# Side-chain replacements in a minibinder for mannose-6-phosphate isomerase

The target is a mannose-6-phosphate isomerase of the cupin superfamily.

Target sequence: MNSKINIPIALNDIQNHFYPRIIGEVNDVYVKIVKILGEKVPWHHHENEDELFYVVEGALLFEIQGKDSFTMEAGDIFIVKKGINHRVSSIEECKILLIENKTTAHTGDVKSKITKSINDQLQS

Starting binder: NEAAEFEAYVSFMSQQEYRAIAEEHVDLFEERFAGVSDDDLRAEVERFLHDALEELFREYGASPQALERFVRNLAEELVELLLERRAARRAAAQ

Modelled complex:
């Protein structure tokens, strides 16, 4: 399906924070939206994917390992290169668009372990 | 390392990824929770998922918040599917 999407409206339809939603795909790149509130994401990196952050509304504290933190505001973009350890947080609700490639084969291993654990519990 | 990759994967799973896992399991969940009322369904599914995943998340050193968020998000997709199926079955029975 290919129809226009109003990003603020789509973001307002999201009920949960830290629950990214794919709203589109351009070649092998996903366009995602997410709402952030507080500091609930640990330090992490993406081994094989660059990640573009675009702040739609609010303010986002961005921390890069080994560098001074900075705040992104509405209209700002920042691209985290693969392998770079980072985390984000916000004092008030922050609405974000993310652009990133689909994760690789290692993602499948984690999904398989989750699936196995659920199946094991179903048999108990 | 595996611990960092596990934390990143579970922390940034999209709704569509949670939905895919939910769809993969919904038949078995429908059978497993058939005796649970609509009002109790979310709490019971969340308890089940927490019990199912606690050890795995602990083994990878994932934060309690990562487990809580994962369970909440997956349960939301599962419960939505289960309630849709229940509503469809009630309509067909009328």

All structures and effects described here come from computation, and none was measured in an experiment.

## E5A and F12N

Predicted affinity falls when E5A and F12N are made together in the binder's first helix, so the starting binder remains the working design. E5 hydrogen-bonds to target H106, which alanine only grazes. F12 rests against target V41 and H44, whereas the small, polar asparagine finds no lasting partner. The binder also shifts, and its S14 and Q15 lose contacts with target Y19, P20 and I22. Either replacement could be responsible.

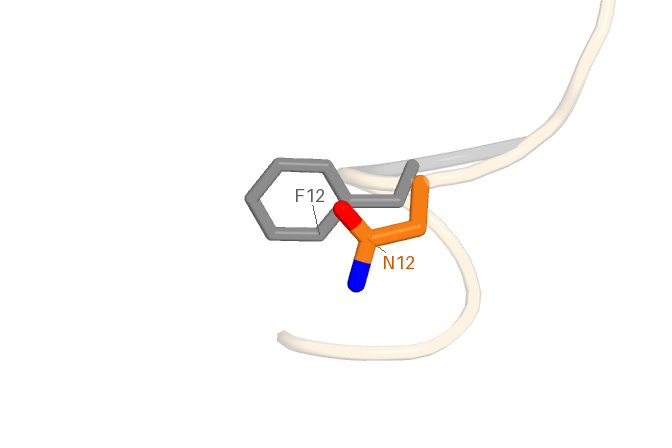
F12N, with the old binder overlaid on the new pose; close-ups show the old side chain in gray, the new in orange and target residues in blue, though none is near enough here. Dashes in these pictures mark polar contacts in a single prediction; only those that persist from model to model count as bonds in the text.

## Y60D and Q65R

The mutant carrying Y60D and Q65R has about the same predicted affinity and is set aside. In helix 3, aspartate trades the tyrosine's packing against target K113 for a salt bridge. In helix 4, Q65 only brushes target K40, while arginine pairs with target E39. Binder I21 meanwhile loses target K111. Exposed salt bridges often gain little, because water already solvates the charges well.

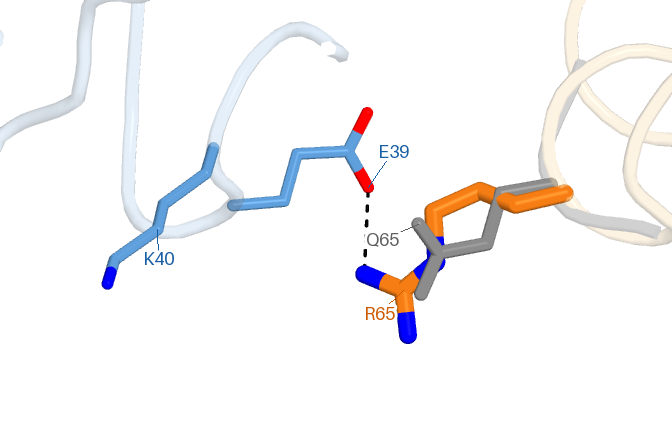
Q65R with target E39 and K40.

## E7T and L53F

With E7T and L53F, predicted affinity hardly moves, and neither is kept. Threonine gives up the contact E7 makes with target P42. Phenylalanine extends the reach of position 53 from target I114 to S117 and I118, but binder L49 loses I118 and binder H25 loses its hydrogen bond to target N119. The larger ring may simply redistribute the packing.

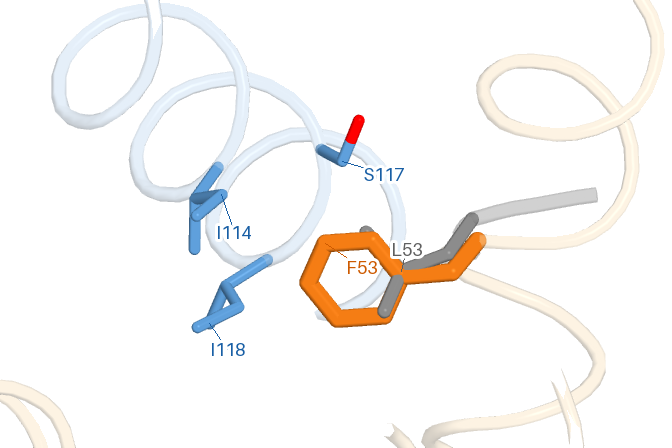
L53F with target I114, S117 and I118.

## E17R

E17R, in helix 2, lowers predicted affinity and is dropped. The glutamate is at the fringe of target T107, and arginine only skims T103 and T107. Elsewhere, binder R69 loses a hydrogen bond to the backbone of target K40. These contacts explain little, though the charge reversal may be unfavorable near the target's lysines.

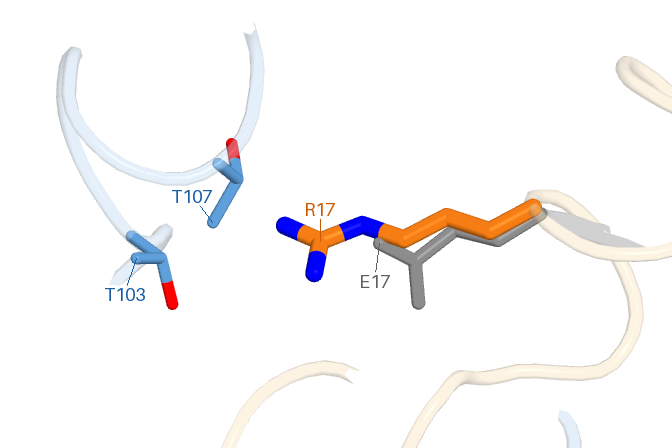
E17R with target T103 and T107.

## S11T and Y18L

Predicted affinity rises with S11T and Y18L, and this mutant becomes the working design. S11 only grazes target F18 and P42, while threonine, with its extra methyl group, settles against F18. Leucine at binder position 18 preserves the contact with target Y19. Neighbors adjust too: binder F12 moves from target H44 to P20, and binder Y9 from target T107 to H106. A snugger nonpolar fit is plausible, but the two replacements cannot be credited separately.

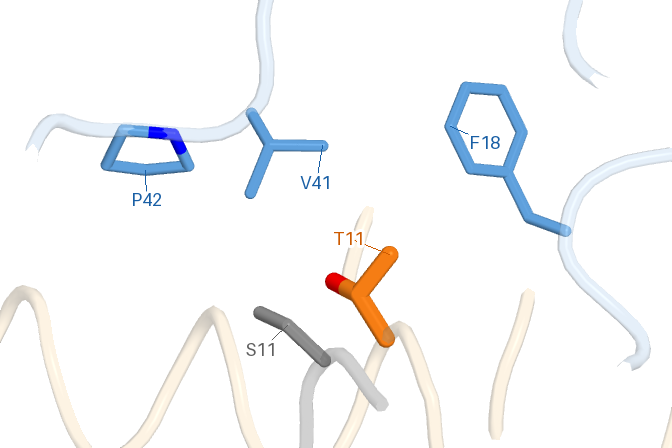
S11T with target F18, V41 and P42.

## Q16V and E24T

Combining Q16V and E24T in helix 2 makes predicted affinity fall sharply, so both are discarded. Valine still touches target I22 but cannot make the glutamine's hydrogen bond to that residue's backbone. Position 24 stays marginal to target T115, and binder N73 loses a backbone hydrogen bond with target Y19. The missing bonds may matter, as may placing two β-branched residues, which tend to disfavor helices, in this segment.

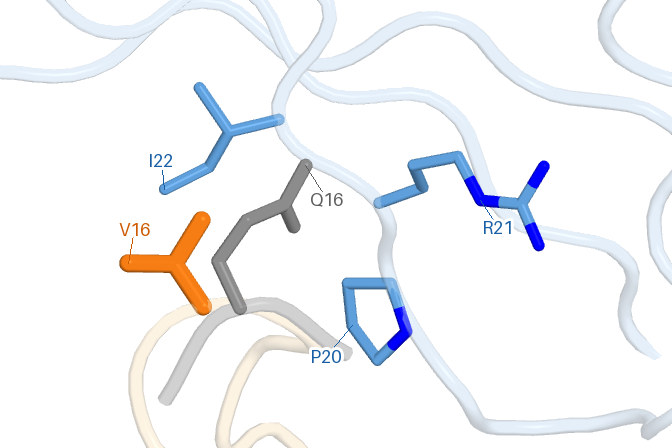
Q16V with target P20, R21 and I22.

## A52M and L53R

A52M with L53R also gives a fall in predicted affinity, and the working design stands. Methionine adds target S117 and I118 to the alanine's contact with Q121. Arginine, however, abandons the leucine's contact with target I114, and binder T11 and F12 lose target F18 and P20. Since phenylalanine was tolerated at 53, a charge facing this hydrophobic patch is the likelier culprit, although it is not tested alone.

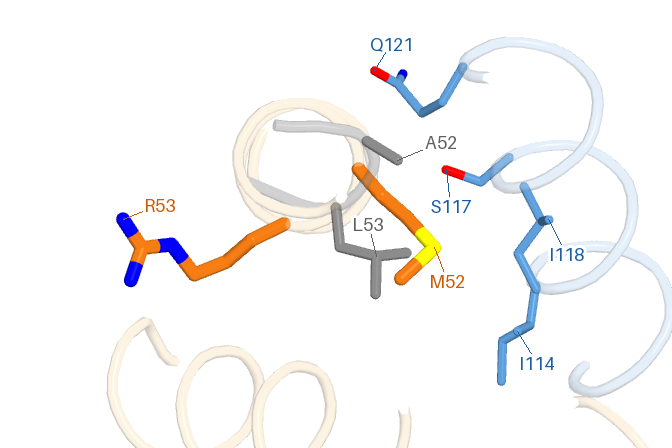
A52M and L53R with target I114, S117, I118 and Q121.

## E5Q

The single replacement E5Q raises predicted affinity and is carried forward. In the working design, E5 hydrogen-bonds to target H45. Glutamine lies against target H44 and bonds to the backbone of H45, while binder Y9 and I21 regain target T107 and K111, at the cost of a few other contacts. An amide can donate hydrogen bonds as well as accept them, and its neutrality may suit a site close to target E47.

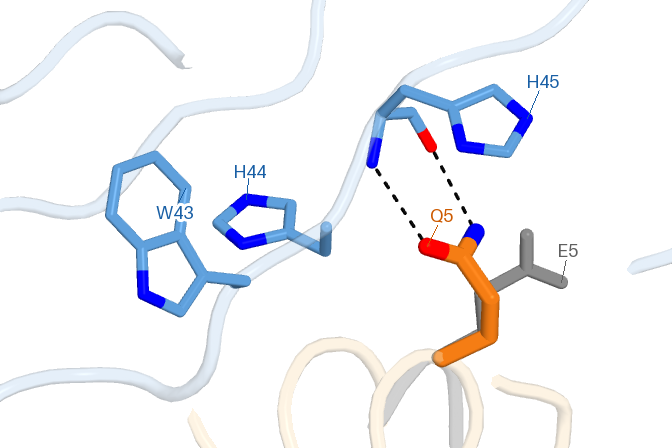
E5Q with target W43, H44 and H45.

## E17K

Predicted affinity drops steeply with E17K, which is not adopted. By this stage binder E17 forms a salt bridge with target K111. Lysine removes that pairing and makes no stable contact of its own. Both positive residues tried here are unfavorable, which suggests that this position benefits from a negative charge.

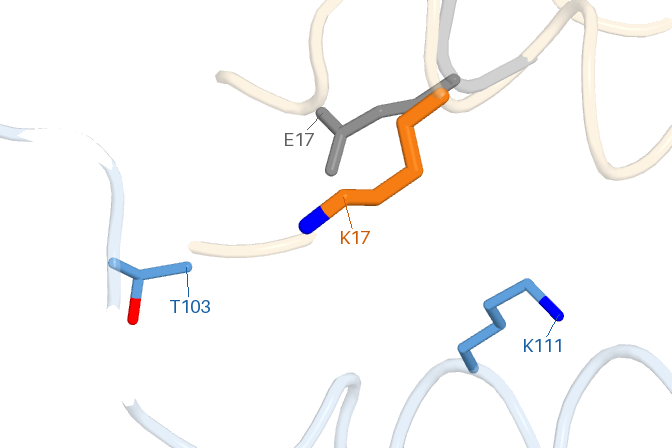
E17K with target T103 and K111.

## D51T

D51T leaves predicted affinity essentially level, and the working design keeps its aspartate. Both side chains in this helix 3 position only brush target Q121, so there is probably little interaction to gain or lose.

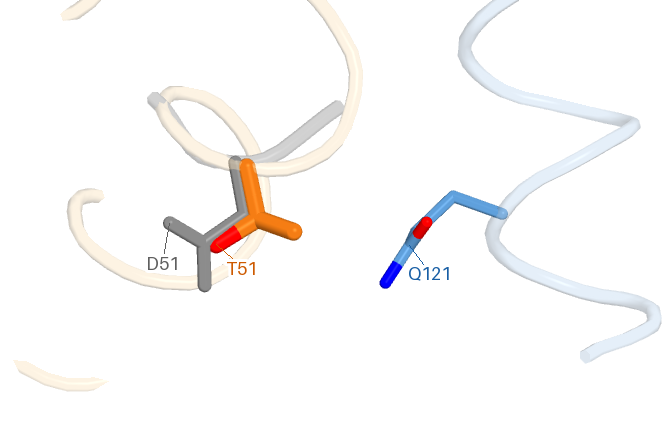
D51T with target Q121.

## Q16R and E24Q

The mutant with Q16R and E24Q falls in predicted affinity and is left behind. Arginine keeps touching target I22 and gains a salt bridge with target E25, but loses the hydrogen bond to the I22 backbone. Position 24 remains peripheral to target T115. Both mutants at position 16 lack that bond, suggesting it is valuable. Both also remove the charge of binder E24, however, so the cause stays open.

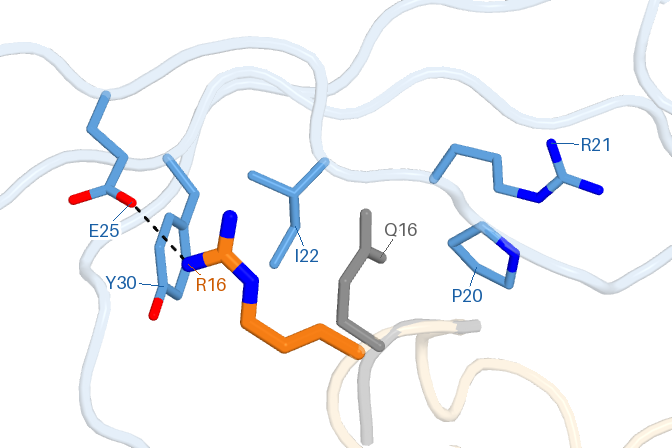
Q16R with target P20, R21, I22, E25 and Y30.

## N73V

With N73V in helix 4, predicted affinity rises, giving a new working design. The asparagine hydrogen-bonds to target N16 and has a backbone hydrogen bond with target Y19; valine instead nestles against both residues. Binder T11 gains a backbone-to-backbone bond with Y19, and binder A8 reaches target P42. Binder E77 loses its bond to Y19, and binder R69 its salt bridge with target E39. Nonpolar packing and better seating of helix 1 apparently outweigh these polar losses.

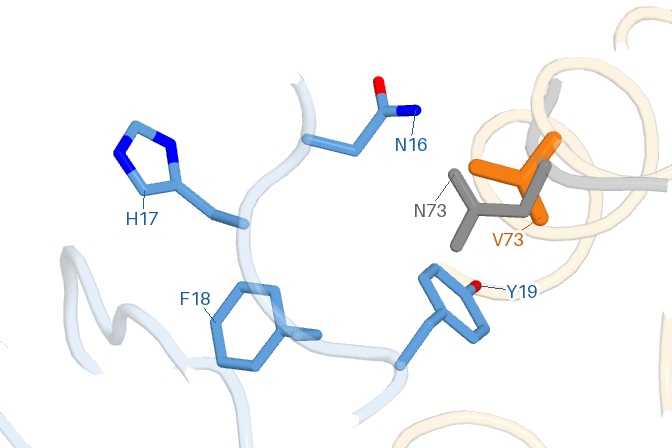
N73V with target N16, H17, F18 and Y19.

## E76T

E76T makes no appreciable difference to predicted affinity and is not retained. The shorter threonine loses the glutamate's hydrogen bond to target N16, so that bond appears to contribute little.

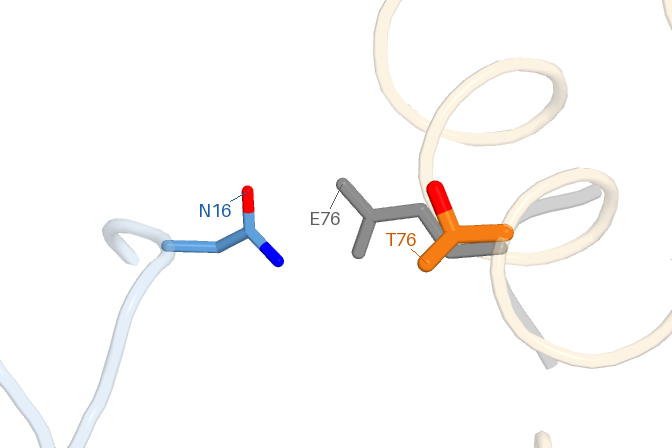
E76T with target N16.

## Q15N and F48L

A fall in predicted affinity follows Q15N and F48L, and neither goes forward. Asparagine preserves the backbone-to-backbone bond with target P20, but lacks the glutamine's packing against target Y19 and R21 and its hydrogen bond to R21. Leucine keeps the phenylalanine's partners, target Q121 and L122. The shortened reach at 15 is the more visible loss, though the smaller side chain at 48 could contribute.

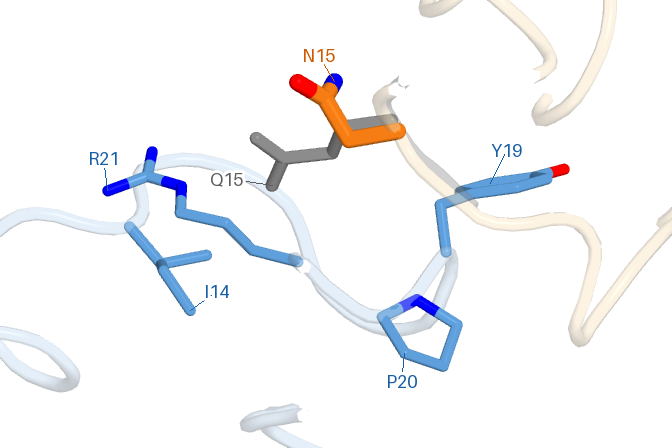
Q15N with target I14, Y19, P20 and R21.

## Q15E

Predicted affinity holds steady with Q15E, so glutamine stays. Glutamate keeps the backbone bond with target P20 and still lies along target R21, now forming a salt bridge, though it loses target Y19. Taken with the asparagine mutant, this suggests that reaching R21 matters more than charge.

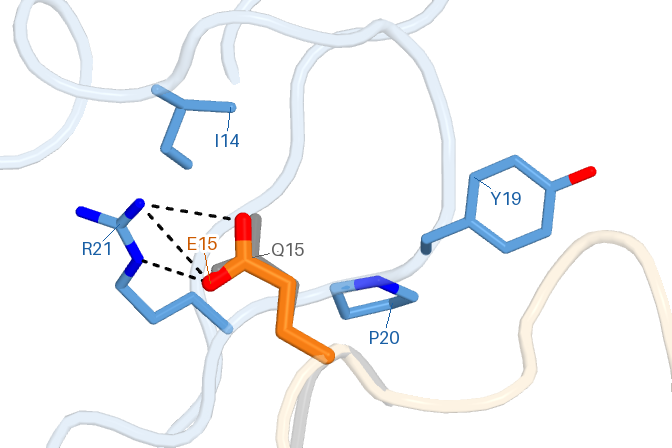
Q15E with target I14, Y19, P20 and R21.

## F12M

F12M neither raises nor lowers predicted affinity noticeably, and the working design is unchanged. The phenylalanine now sits among target P20, I36 and V41. Methionine holds P20 and V41, and helix 4 picks up contacts with target E39 and Y19. A flexible hydrophobic side chain seems an adequate substitute, whereas the earlier asparagine lost contact altogether.

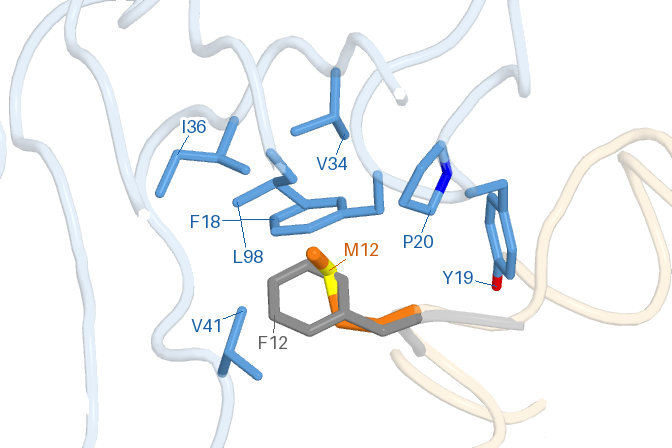
F12M with target F18, Y19, P20, V34, I36, V41 and L98.

## Y9F

For Y9F, predicted affinity is again much the same, and tyrosine is kept. Phenylalanine stays against target H106 and exchanges target V110 for H46. The hydroxyl group appears dispensable.

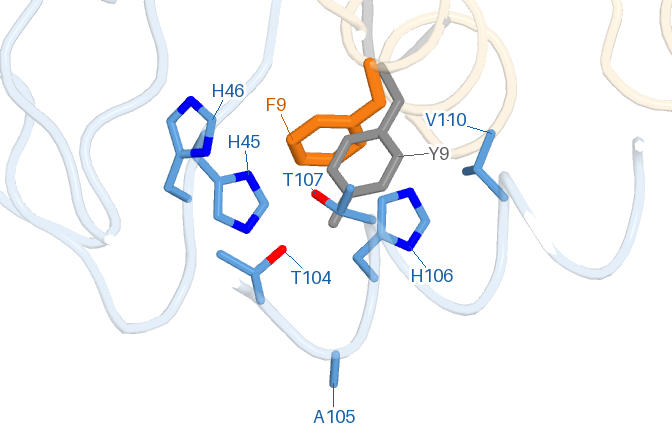
Y9F with target H45, H46, T104, A105, H106, T107 and V110.

## L56Q

L56Q brings predicted affinity down and is discarded. The leucine in helix 3 covers target K113 and I114. Glutamine still touches K113 and hydrogen-bonds to its backbone and to target S117, but lets go of I114. The new bonds probably cannot repay the lost hydrophobic contact, since polar groups must shed water to form them.

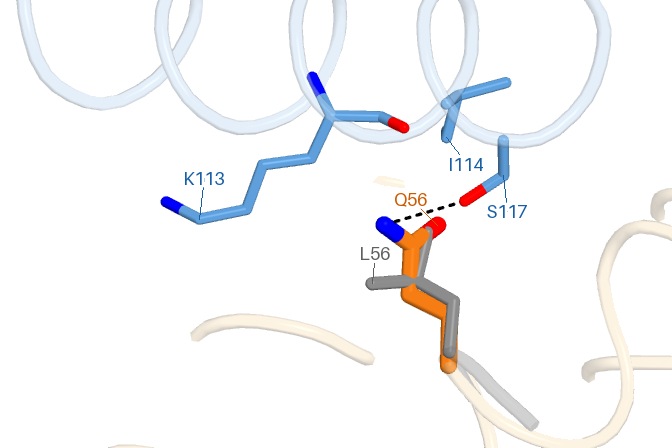
L56Q with target K113, I114 and S117.

## A8L and H25Y

Together, A8L and H25Y cause a large fall in predicted affinity, leaving the working design as it is. Leucine keeps target H44 but loses P42. Tyrosine spreads over target T115, I118, N119 and L122, swapping the histidine's hydrogen bond to N119 for one to the T115 backbone. Binder Q5 loses its hold on target H44 and the H45 backbone, and binder T11 loses target F18. The leucine may be wedging helix 1 away, but either enlargement could be at fault.

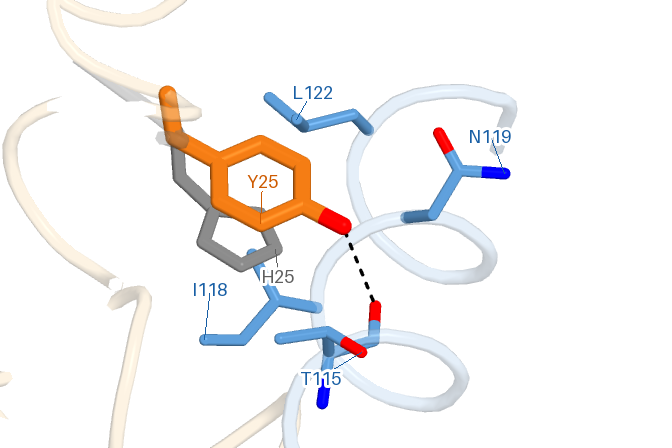
H25Y with target T115, I118, N119 and L122.

## What the predictions favor

The best design carries E5Q, S11T, Y18L and N73V. Its predicted affinity is far above that of the starting binder, and its interface is modelled with confidence.

Final binder: NEAAQFEAYVTFMSQQELRAIAEEHVDLFEERFAGVSDDDLRAEVERFLHDALEELFREYGASPQALERFVRVLAEELVELLLERRAARRAAAQ

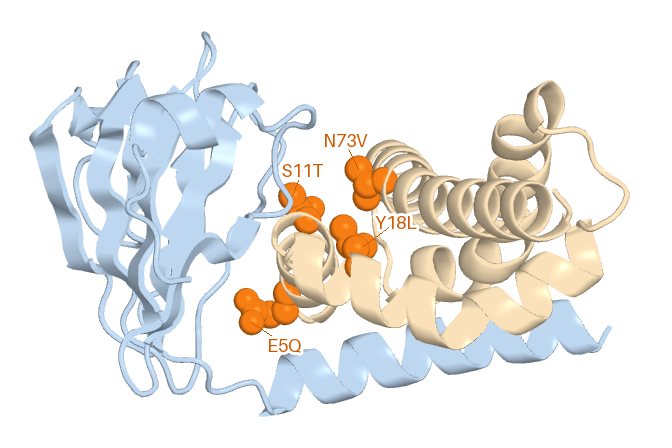
The final complex, with the target in pale blue, the binder in pale orange and side chains that differ from the start as orange spheres.

Along the target's loops, the predictions favor a neutral amide at binder position 5 beside target H44 and H45, an aromatic ring at 9 against target H106, and a sizable hydrophobic residue at 12 against target P20 and V41. Valine suits position 73, against target N16 and Y19. Threonine at 11 and leucine at 18 are favored as a pair, facing target F18 and Y19.

On the target's helical stretch, they favor hydrophobic residues at binder positions 53 and 56 to cover target I114. Binder F29, F48 and L49 continue this surface across target I118 and L122, though their individual contributions are not isolated.

The polar positions worth preserving are glutamine or glutamate at 15 for target R21, glutamate at 17 for target K111 and, less certainly, glutamine at 16 for the target I22 backbone. Binder positions 51 and 76 look tolerant.

The predictions argue against a positive charge at 17, polar residues at the hydrophobic positions 12, 53 and 56, and enlarging 8 and 25 together. No mutant whose new side chain forms a salt bridge improves predicted affinity; the gains accompany modest changes that appear to refine the fit.